# Study Guide: A Minibinder for a LytR/AlgR-Family Response Regulator

The target is a response regulator of the LytR/AlgR family from Blautia; the sequence shown may be one domain of it.

Target sequence: MDITYVENIGRNVRYNLQSGRKIEAGRRNGTFEEVVAPLADEKEFVQTHKSFFVNLKYIKSIRENHVLLDNGTEIPVAKRRKTELQNKYMAYTFGDEII

Starting binder sequence: SRRERKRKEAEAAIEAAGAKVKDPKKKKELEKTLREFMDRMLDLIEEAKDPEDVEKGYFDLDLAMDVAIGKPNPKRIRKIVGKMIEYQEKRVAQ

This is the structural model for those sequences.
Amino acid sequence: MDITYVENIGRNVRYNLQSGRKIEAGRRNGTFEEVVAPLADEKEFVQTHKSFFVNLKYIKSIRENHVLLDNGTEIPVAKRRKTELQNKYMAYTFGDEII
Amino acid sequence: SRRERKRKEAEAAIEAAGAKVKDPKKKKELEKTLREFMDRMLDLIEEAKDPEDVEKGYFDLDLAMDVAIGKPNPKRIRKIVGKMIEYQEKRVAQ
């Protein structure tokens, strides 16, 4: 089961799968960050926005105000999060060995 | 043209990244690496037949310059831009 991105909608969390399926987790117990924390420990995820957690594997490109996913979905990127997003994308995509 | 505008933008970015490097040898090495990358990548972008490969090339060019300005480490940058060139070469070869 491959998750492409996770979205916070009010107090609900939606998991968007690579297959196109969407899994609604119902009313979250805690903050969005707390609920997605197990995914955050996976090296392949980055938070682009307070309401969005994105799998680096599925990022096609990073644009001025959003990321474009392989399936054409556009996910917003908060201005203050763009540098961290770029760094994580580089490390994931190019296997960067920071010396 | 888009190529000329992108070259001017990249040259300004190279100067900005180099200005952050205090060791003259490392500054020269970084600037040389980035200029060689810019020249090669722009040529590869011009060779690309698929518009999507053109956009990927310009995305990688901009990303490399942003990373270099943020952390101007010559060894790290050389690895990154080397991979970007390798990928763009494969795109154009298809």

All structures and binding outcomes here are estimated by computation, from predicted interface scores, and none has been measured.

## 1. E52K on helix 3

Problem: Glu52 lies near the start of the binder's helix 3. The mutation E52K replaces its negative charge with a positive one. How does predicted affinity respond?

Solution: E52K brings a predicted gain, and Lys52 joins the working design. The starting design has no reliable modelled placement on the target, so there are no old contacts to compare. In the new model, Lys52 itself makes no lasting contact with the target. The contacts therefore don't explain the gain.

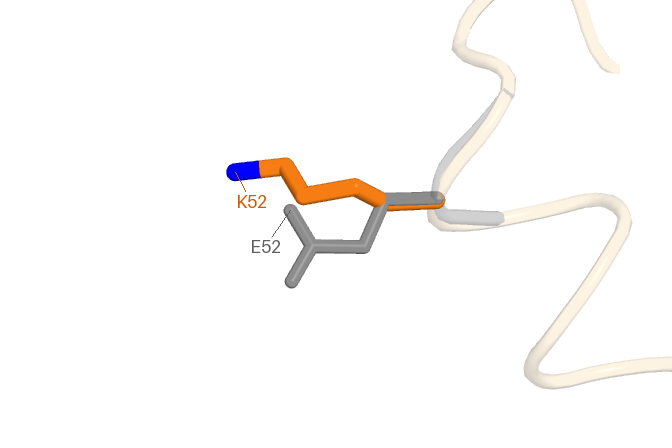
Close-up of E52K, with the old binder laid onto the new pose: the old side chain is gray, the new one is orange, and no target residue (blue in these views) is near enough to be drawn. The close-ups each come from a single predicted structure, whose polar contacts are dashed; the text counts only contacts that most of the models share.

## 2. M38R on helix 2

Problem: Met38 sits on the binder's helix 2. M38R exchanges a flexible, nonpolar side chain for a long, positively charged one. What happens to predicted binding?

Solution: Predicted affinity is essentially unchanged, so Met38 stays in the working design. Neither Met38 nor Arg38 keeps a steady contact with the target. A position that doesn't touch the target probably has little direct say in binding, even when its charge changes.

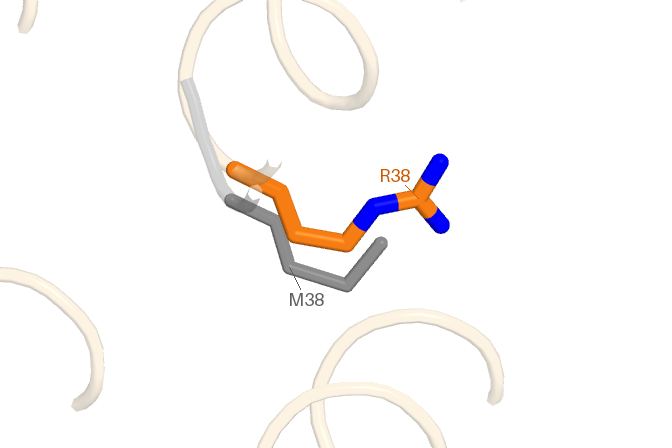
Close-up of M38R, with no target residue near enough to be drawn.

## 3. M84A on helix 4

Problem: Met84 is on the binder's helix 4. M84A cuts its long nonpolar side chain back to a single methyl group. Does the working design tolerate the cut?

Solution: M84A causes a large predicted loss, and Met84 is kept. In the working design, Met84 rests against the target's Phe94, a nonpolar partner for a nonpolar side chain. The Ala84 variant has no dependable modelled placement, so its contacts can't be read. Alanine is probably too small to cover Phe94 as methionine does.

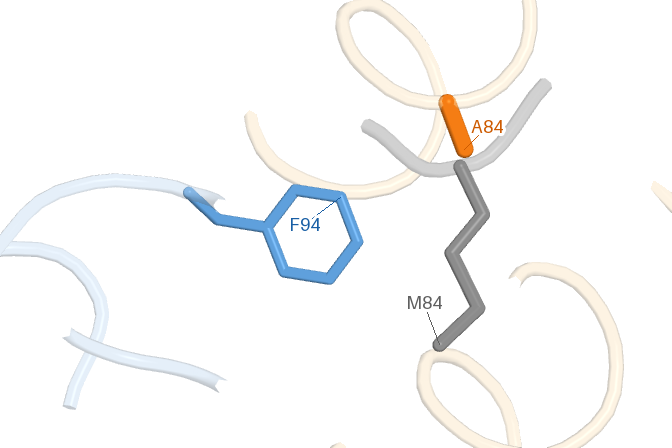
Close-up of M84A, with the target's Phe94 drawn.

## 4. I80F on helix 4

Problem: Ile80 is one helical turn before Met84. I80F keeps the position nonpolar but swaps a branched side chain for a bulkier aromatic ring. Is the larger group an advantage?

Solution: I80F is predicted to impair binding, though less severely than M84A, and Ile80 remains. It nestles against the target's Met90 and Ile98. With Phe80, the model no longer gives a trustworthy arrangement of the two chains. Both side chains are nonpolar, so the likelier problem is size or shape: the ring may not fit where isoleucine does.

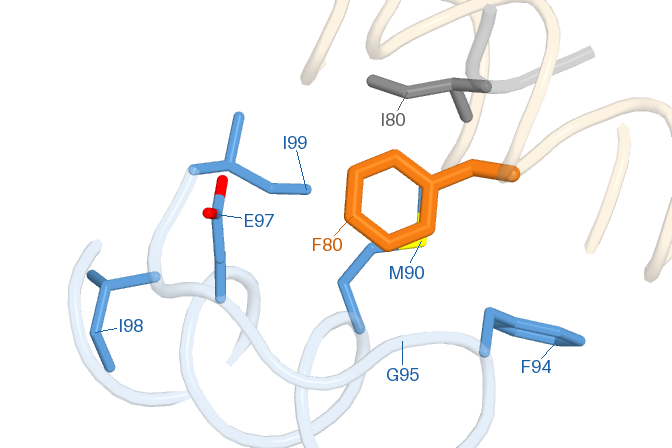
Close-up of I80F, with the target's Met90, Phe94, Gly95, Glu97, Ile98 and Ile99 drawn.

## 5. K56V on helix 3

Problem: Lys56 is on helix 3, one turn after Lys52. K56V replaces a long, charged side chain with a short, nonpolar one. What is the effect on predicted affinity?

Solution: Predicted affinity is much lower, so Lys56 stays. In the working design it forms a hydrogen bond with the target's Tyr89. Valine's side chain can't form hydrogen bonds, which may account for the loss. No clear binding pose emerges for the variant, so what replaces the old contact is unknown.

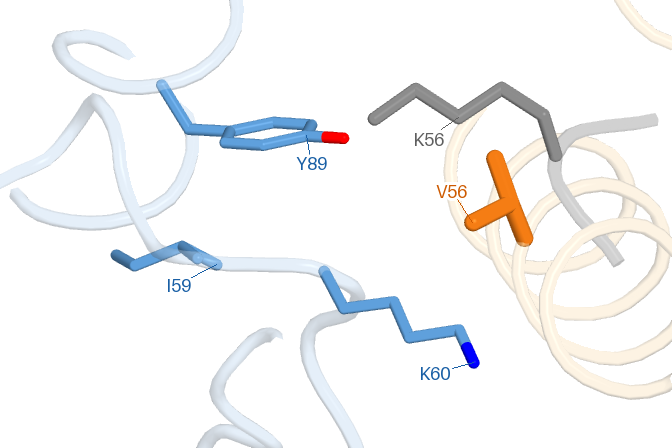
Close-up of K56V, with the target's Ile59, Lys60 and Tyr89 drawn.

## 6. I80G and Y87V on helix 4

Problem: Two helix 4 mutations arrive together. I80G removes the whole side chain at position 80, and Y87V replaces an aromatic ring with a small, branched group. How does the pair fare?

Solution: Together, I80G and Y87V produce a large predicted loss, and neither is carried forward. Before the change, Ile80 lies against the target's Met90 and Ile98, while Tyr87 covers Phe94. Both mutations shrink a side chain that touches nonpolar target residues, so lost contact area is a reasonable suspect. The variant's placement is too uncertain to show the new contacts, and the step can't divide the blame.

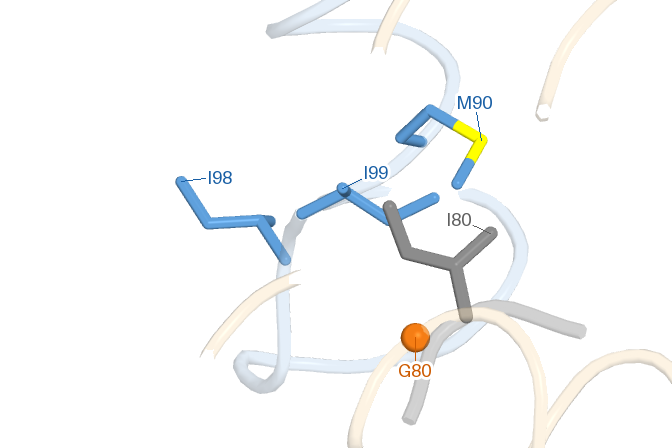
Close-up of I80G, with the target's Met90, Ile98 and Ile99 drawn.

## 7. L63D and D66N on helix 3

Problem: L63D puts a negative charge where helix 3 has a nonpolar leucine. D66N, three residues along, removes a negative charge while keeping a similar size. What does the pair do to predicted binding?

Solution: The pair is predicted to impair binding severely, so Leu63 and Asp66 both stay. Leu63 sits against the target's Gln86 and Tyr89, and Asp66 forms a salt bridge with the target's Lys82. Neutral asparagine can't keep that salt bridge, and aspartate is a poor substitute for leucine's nonpolar surface. Either change could matter, but they are tested only together here, and the variant yields no settled pose.

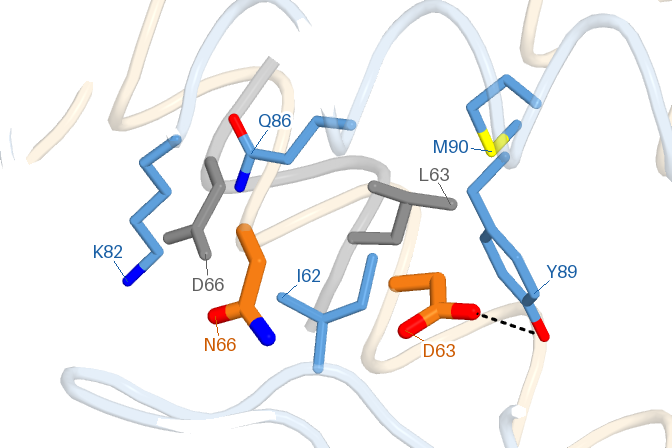
Close-up of L63D and D66N, with the target's Ile62, Lys82, Gln86, Tyr89 and Met90 drawn.

## 8. K56R on helix 3 and R76H on helix 4

Problem: K56R keeps a positive charge but changes the group that carries it. R76H replaces a long, charged side chain with a shorter ring that is often neutral. Can the working design absorb both?

Solution: A large predicted loss follows, and Lys56 and Arg76 are retained. Lys56 hydrogen-bonds to the target's Tyr89, and Arg76 to its Asn87. Histidine's shorter reach may cost the second bond, but the variant's contacts can't be resolved. Arginine can also form hydrogen bonds, so this result doesn't show that position 56 rejects it.

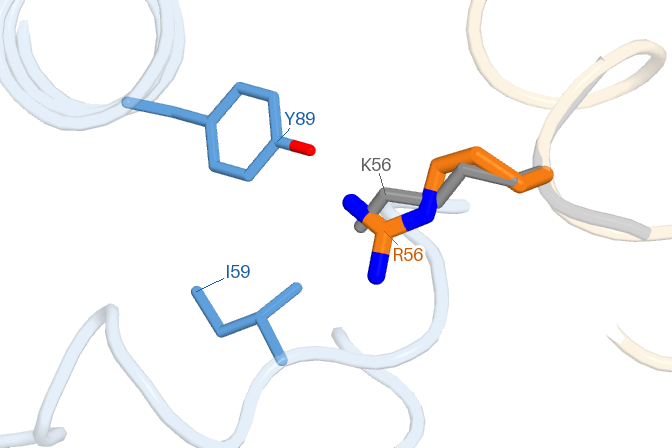
Close-up of K56R, with the variant laid onto the earlier design's pose and the target's Ile59 and Tyr89 drawn.

## 9. V67S on helix 3

Problem: Val67 follows Asp66 on helix 3. V67S is a modest change in size, but it trades a nonpolar side chain for a polar one. Does so small a mutation matter?

Solution: It matters greatly in the prediction: affinity falls far, and Val67 stays. Valine meets the target's Met90, a nonpolar neighbor. Serine's hydroxyl is probably a poor match for that surface. The model finds no convincing placement for the Ser67 variant.

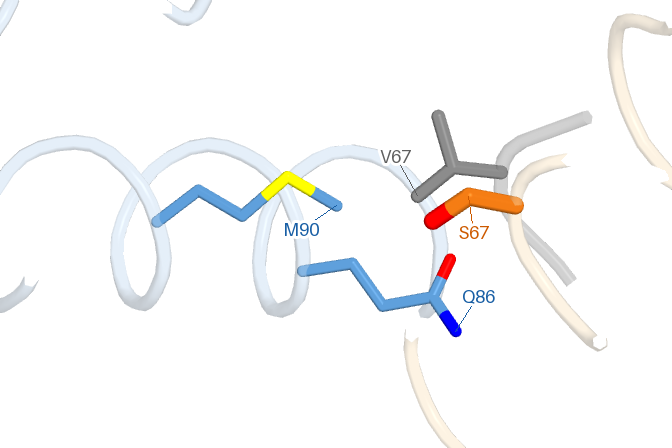
Close-up of V67S, with the target's Gln86 and Met90 drawn.

## 10. K56S and L63A on helix 3

Problem: K56S swaps a long, charged side chain for a short, polar one. L63A trims a leucine to a methyl group. Where does predicted affinity go?

Solution: Down by a wide margin, so the working design keeps Lys56 and Leu63. The residues being replaced supply a hydrogen bond to the target's Tyr89, from Lys56, and nonpolar contact with Gln86 and Tyr89, from Leu63. Both new side chains are shorter and may fall short of these partners. The two effects can't be separated, and the variant has no well-defined pose.

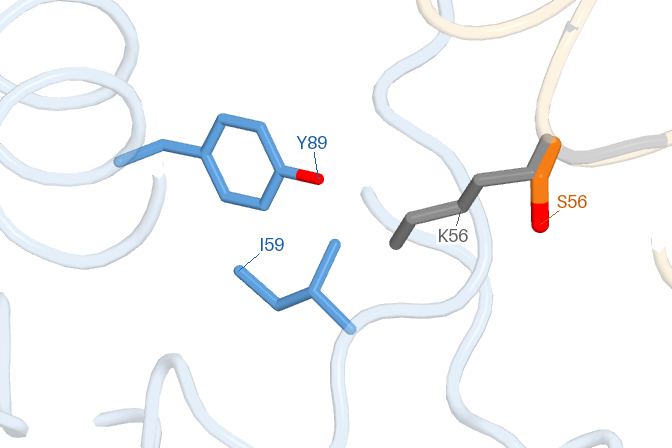
Close-up of K56S, with the variant laid onto the earlier design's pose and the target's Ile59 and Tyr89 drawn.

## 11. D60F on helix 3

Problem: Asp60 lies between Lys56 and Leu63 on helix 3. D60F replaces a small, negatively charged side chain with a large aromatic one. What does the working design gain or lose?

Solution: D60F gives a large predicted gain, and Phe60 enters the working design. Asp60 has only marginal contact with the target's Phe94, whereas Phe60 lies firmly against it. An aromatic, nonpolar side chain plausibly suits Phe94 better than a charged one. Elsewhere, Leu63 now also reaches the target's Met90, and the binder's Lys83 forms a salt bridge with the target's Glu97.

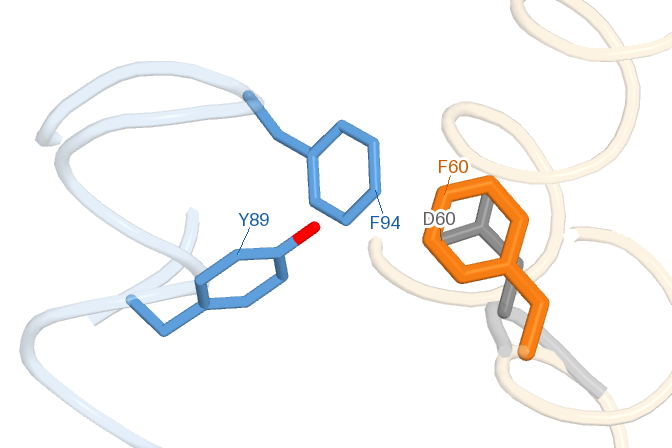
Close-up of D60F, with the target's Tyr89 and Phe94 drawn.

## 12. F59Y and L63A on helix 3

Problem: F59Y adds a hydroxyl group to an aromatic ring. L63A again shortens leucine, this time with Phe60 present. How do they perform together?

Solution: The predicted loss is large, so Phe59 and Leu63 remain. Phe59 covers the target's Ser61, Ile62 and Tyr89, while Leu63 touches Gln86, Tyr89 and Met90. Alanine offers less nonpolar surface than leucine, which may contribute. Whether the added hydroxyl does harm is left open, since the mutations come as a pair and the resulting pose is unclear.

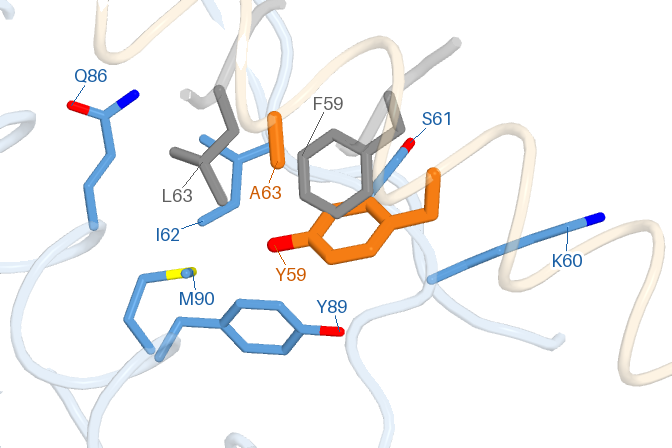
Close-up of F59Y and L63A, with the target's Lys60, Ser61, Ile62, Gln86, Tyr89 and Met90 drawn.

## 13. G18A on helix 1

Problem: Gly18 is on helix 1. G18A adds one methyl group, and alanine generally favors helices more than glycine does. Does this alter predicted binding?

Solution: No appreciable change is predicted, and Gly18 stays. Neither residue has a stable contact with the target. Any benefit to the helix itself doesn't show up as better predicted binding.

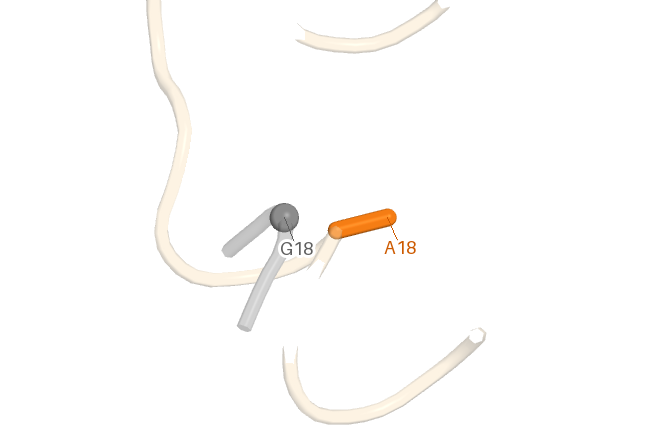
Close-up of G18A, with no target residue near enough to be drawn.

## 14. A16E on helix 1

Problem: Ala16 is also on helix 1. A16E introduces a longer, negatively charged side chain. Is the new charge felt at the interface?

Solution: Predicted affinity stays about level, so the working design keeps Ala16. Both the old and new side chains lack lasting target contact, which fits the absence of a clear effect.

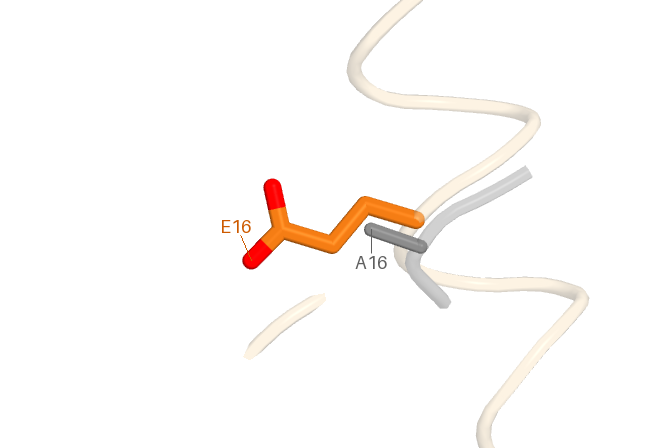
Close-up of A16E, with no target residue near enough to be drawn.

## 15. G70E on helix 3 and Q88I on helix 4

Problem: G70E gives a bare position on helix 3 a long, negatively charged side chain. Q88I turns a polar position on helix 4 nonpolar. What is their joint effect?

Solution: The pair is predicted to improve binding, and both mutations are carried forward. Gly70 has no steady target contact, and Glu70 only grazes the target's Thr83. Position 88 lacks lasting contact before and after. Meanwhile, Asp66 gains a hydrogen bond to the target's Gln86, but Lys83 loses its salt bridge with Glu97. These mixed shifts don't clearly explain the gain, nor show which mutation matters.

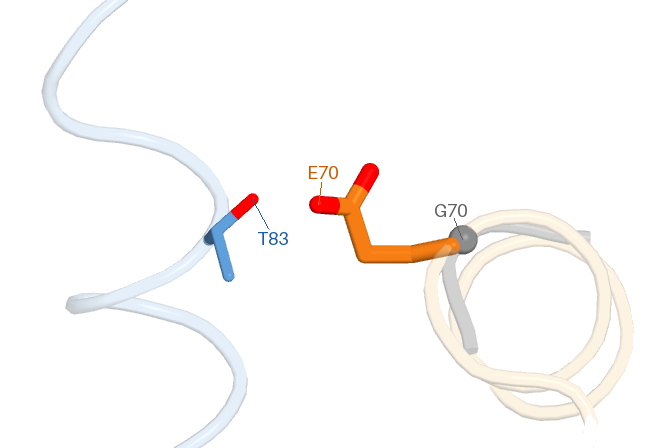
Close-up of G70E, with the target's Thr83 drawn.

## 16. K22G in a loop and R78L on helix 4

Problem: K22G strips a charged side chain from a binder loop. R78L replaces a charged residue on helix 4 with a nonpolar one. Does losing two positive charges change the prediction?

Solution: Overall, predicted affinity barely moves, so Lys22 and Arg78 stay. Neither position holds a steady target contact in either version. Nearby, Arg76 gains a hydrogen bond to the backbone of the target's Ile98, while Lys83 no longer lies against that residue. One gain and one loss may roughly offset each other.

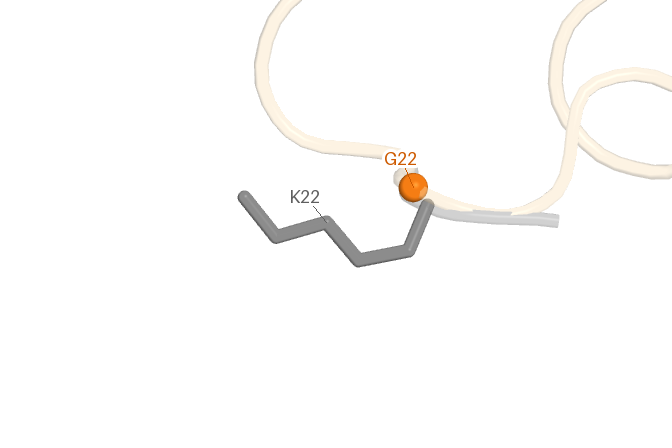
Close-up of K22G, with no target residue near enough to be drawn.

## The design that comes out best

The best design overall is the one from step 15. It carries E52K, D60F, G70E and Q88I, and its predicted gain over the starting design is large.

Final binder sequence: SRRERKRKEAEAAIEAAGAKVKDPKKKKELEKTLREFMDRMLDLIEEAKDPKDVEKGYFFLDLAMDVAIEKPNPKRIRKIVGKMIEYIEKRVAQ

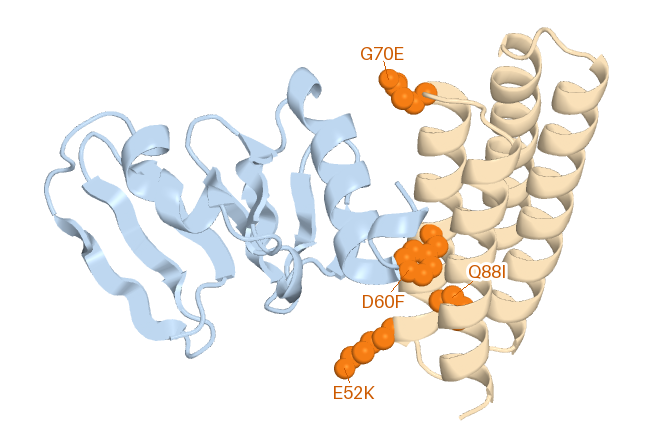
The whole final complex, with the target in pale blue, the binder in pale orange, and the side chains that differ from the start shown as orange spheres.

## What this target wants from a binder

The predictions favor a binder that lays helices 3 and 4 against the target's largely nonpolar surface around Tyr89, Met90, Phe94 and Ile98. Binder position 60 wants an aromatic side chain against Phe94: phenylalanine does far better there than aspartate. Position 84 wants methionine's length rather than alanine, and position 67 wants nonpolar valine rather than serine. Position 80 suits isoleucine; phenylalanine is worse, and glycine fails alongside Y87V.

Other lessons are less certain. Leucine at 63 looks valuable, but its replacements are always tested with another mutation. The same doubt covers Phe59, Asp66, Arg76 and Tyr87, although all five touch the target in the final model. Lysine at 56 is better supported, because valine alone brings a large predicted loss. Its hydrogen bond goes to Tyr89 in the early model and to the backbone of Lys60 in the final one, so the partner is less certain than the need for a polar, hydrogen-bonding side chain.

What to avoid, then, is shortening the nonpolar contact residues or placing polar groups among them. Positions 16, 18 and 38, away from the target, tolerate the single changes tried. Distance doesn't make a position irrelevant, though: E52K is predicted to help without touching the target, for reasons the contacts don't reveal.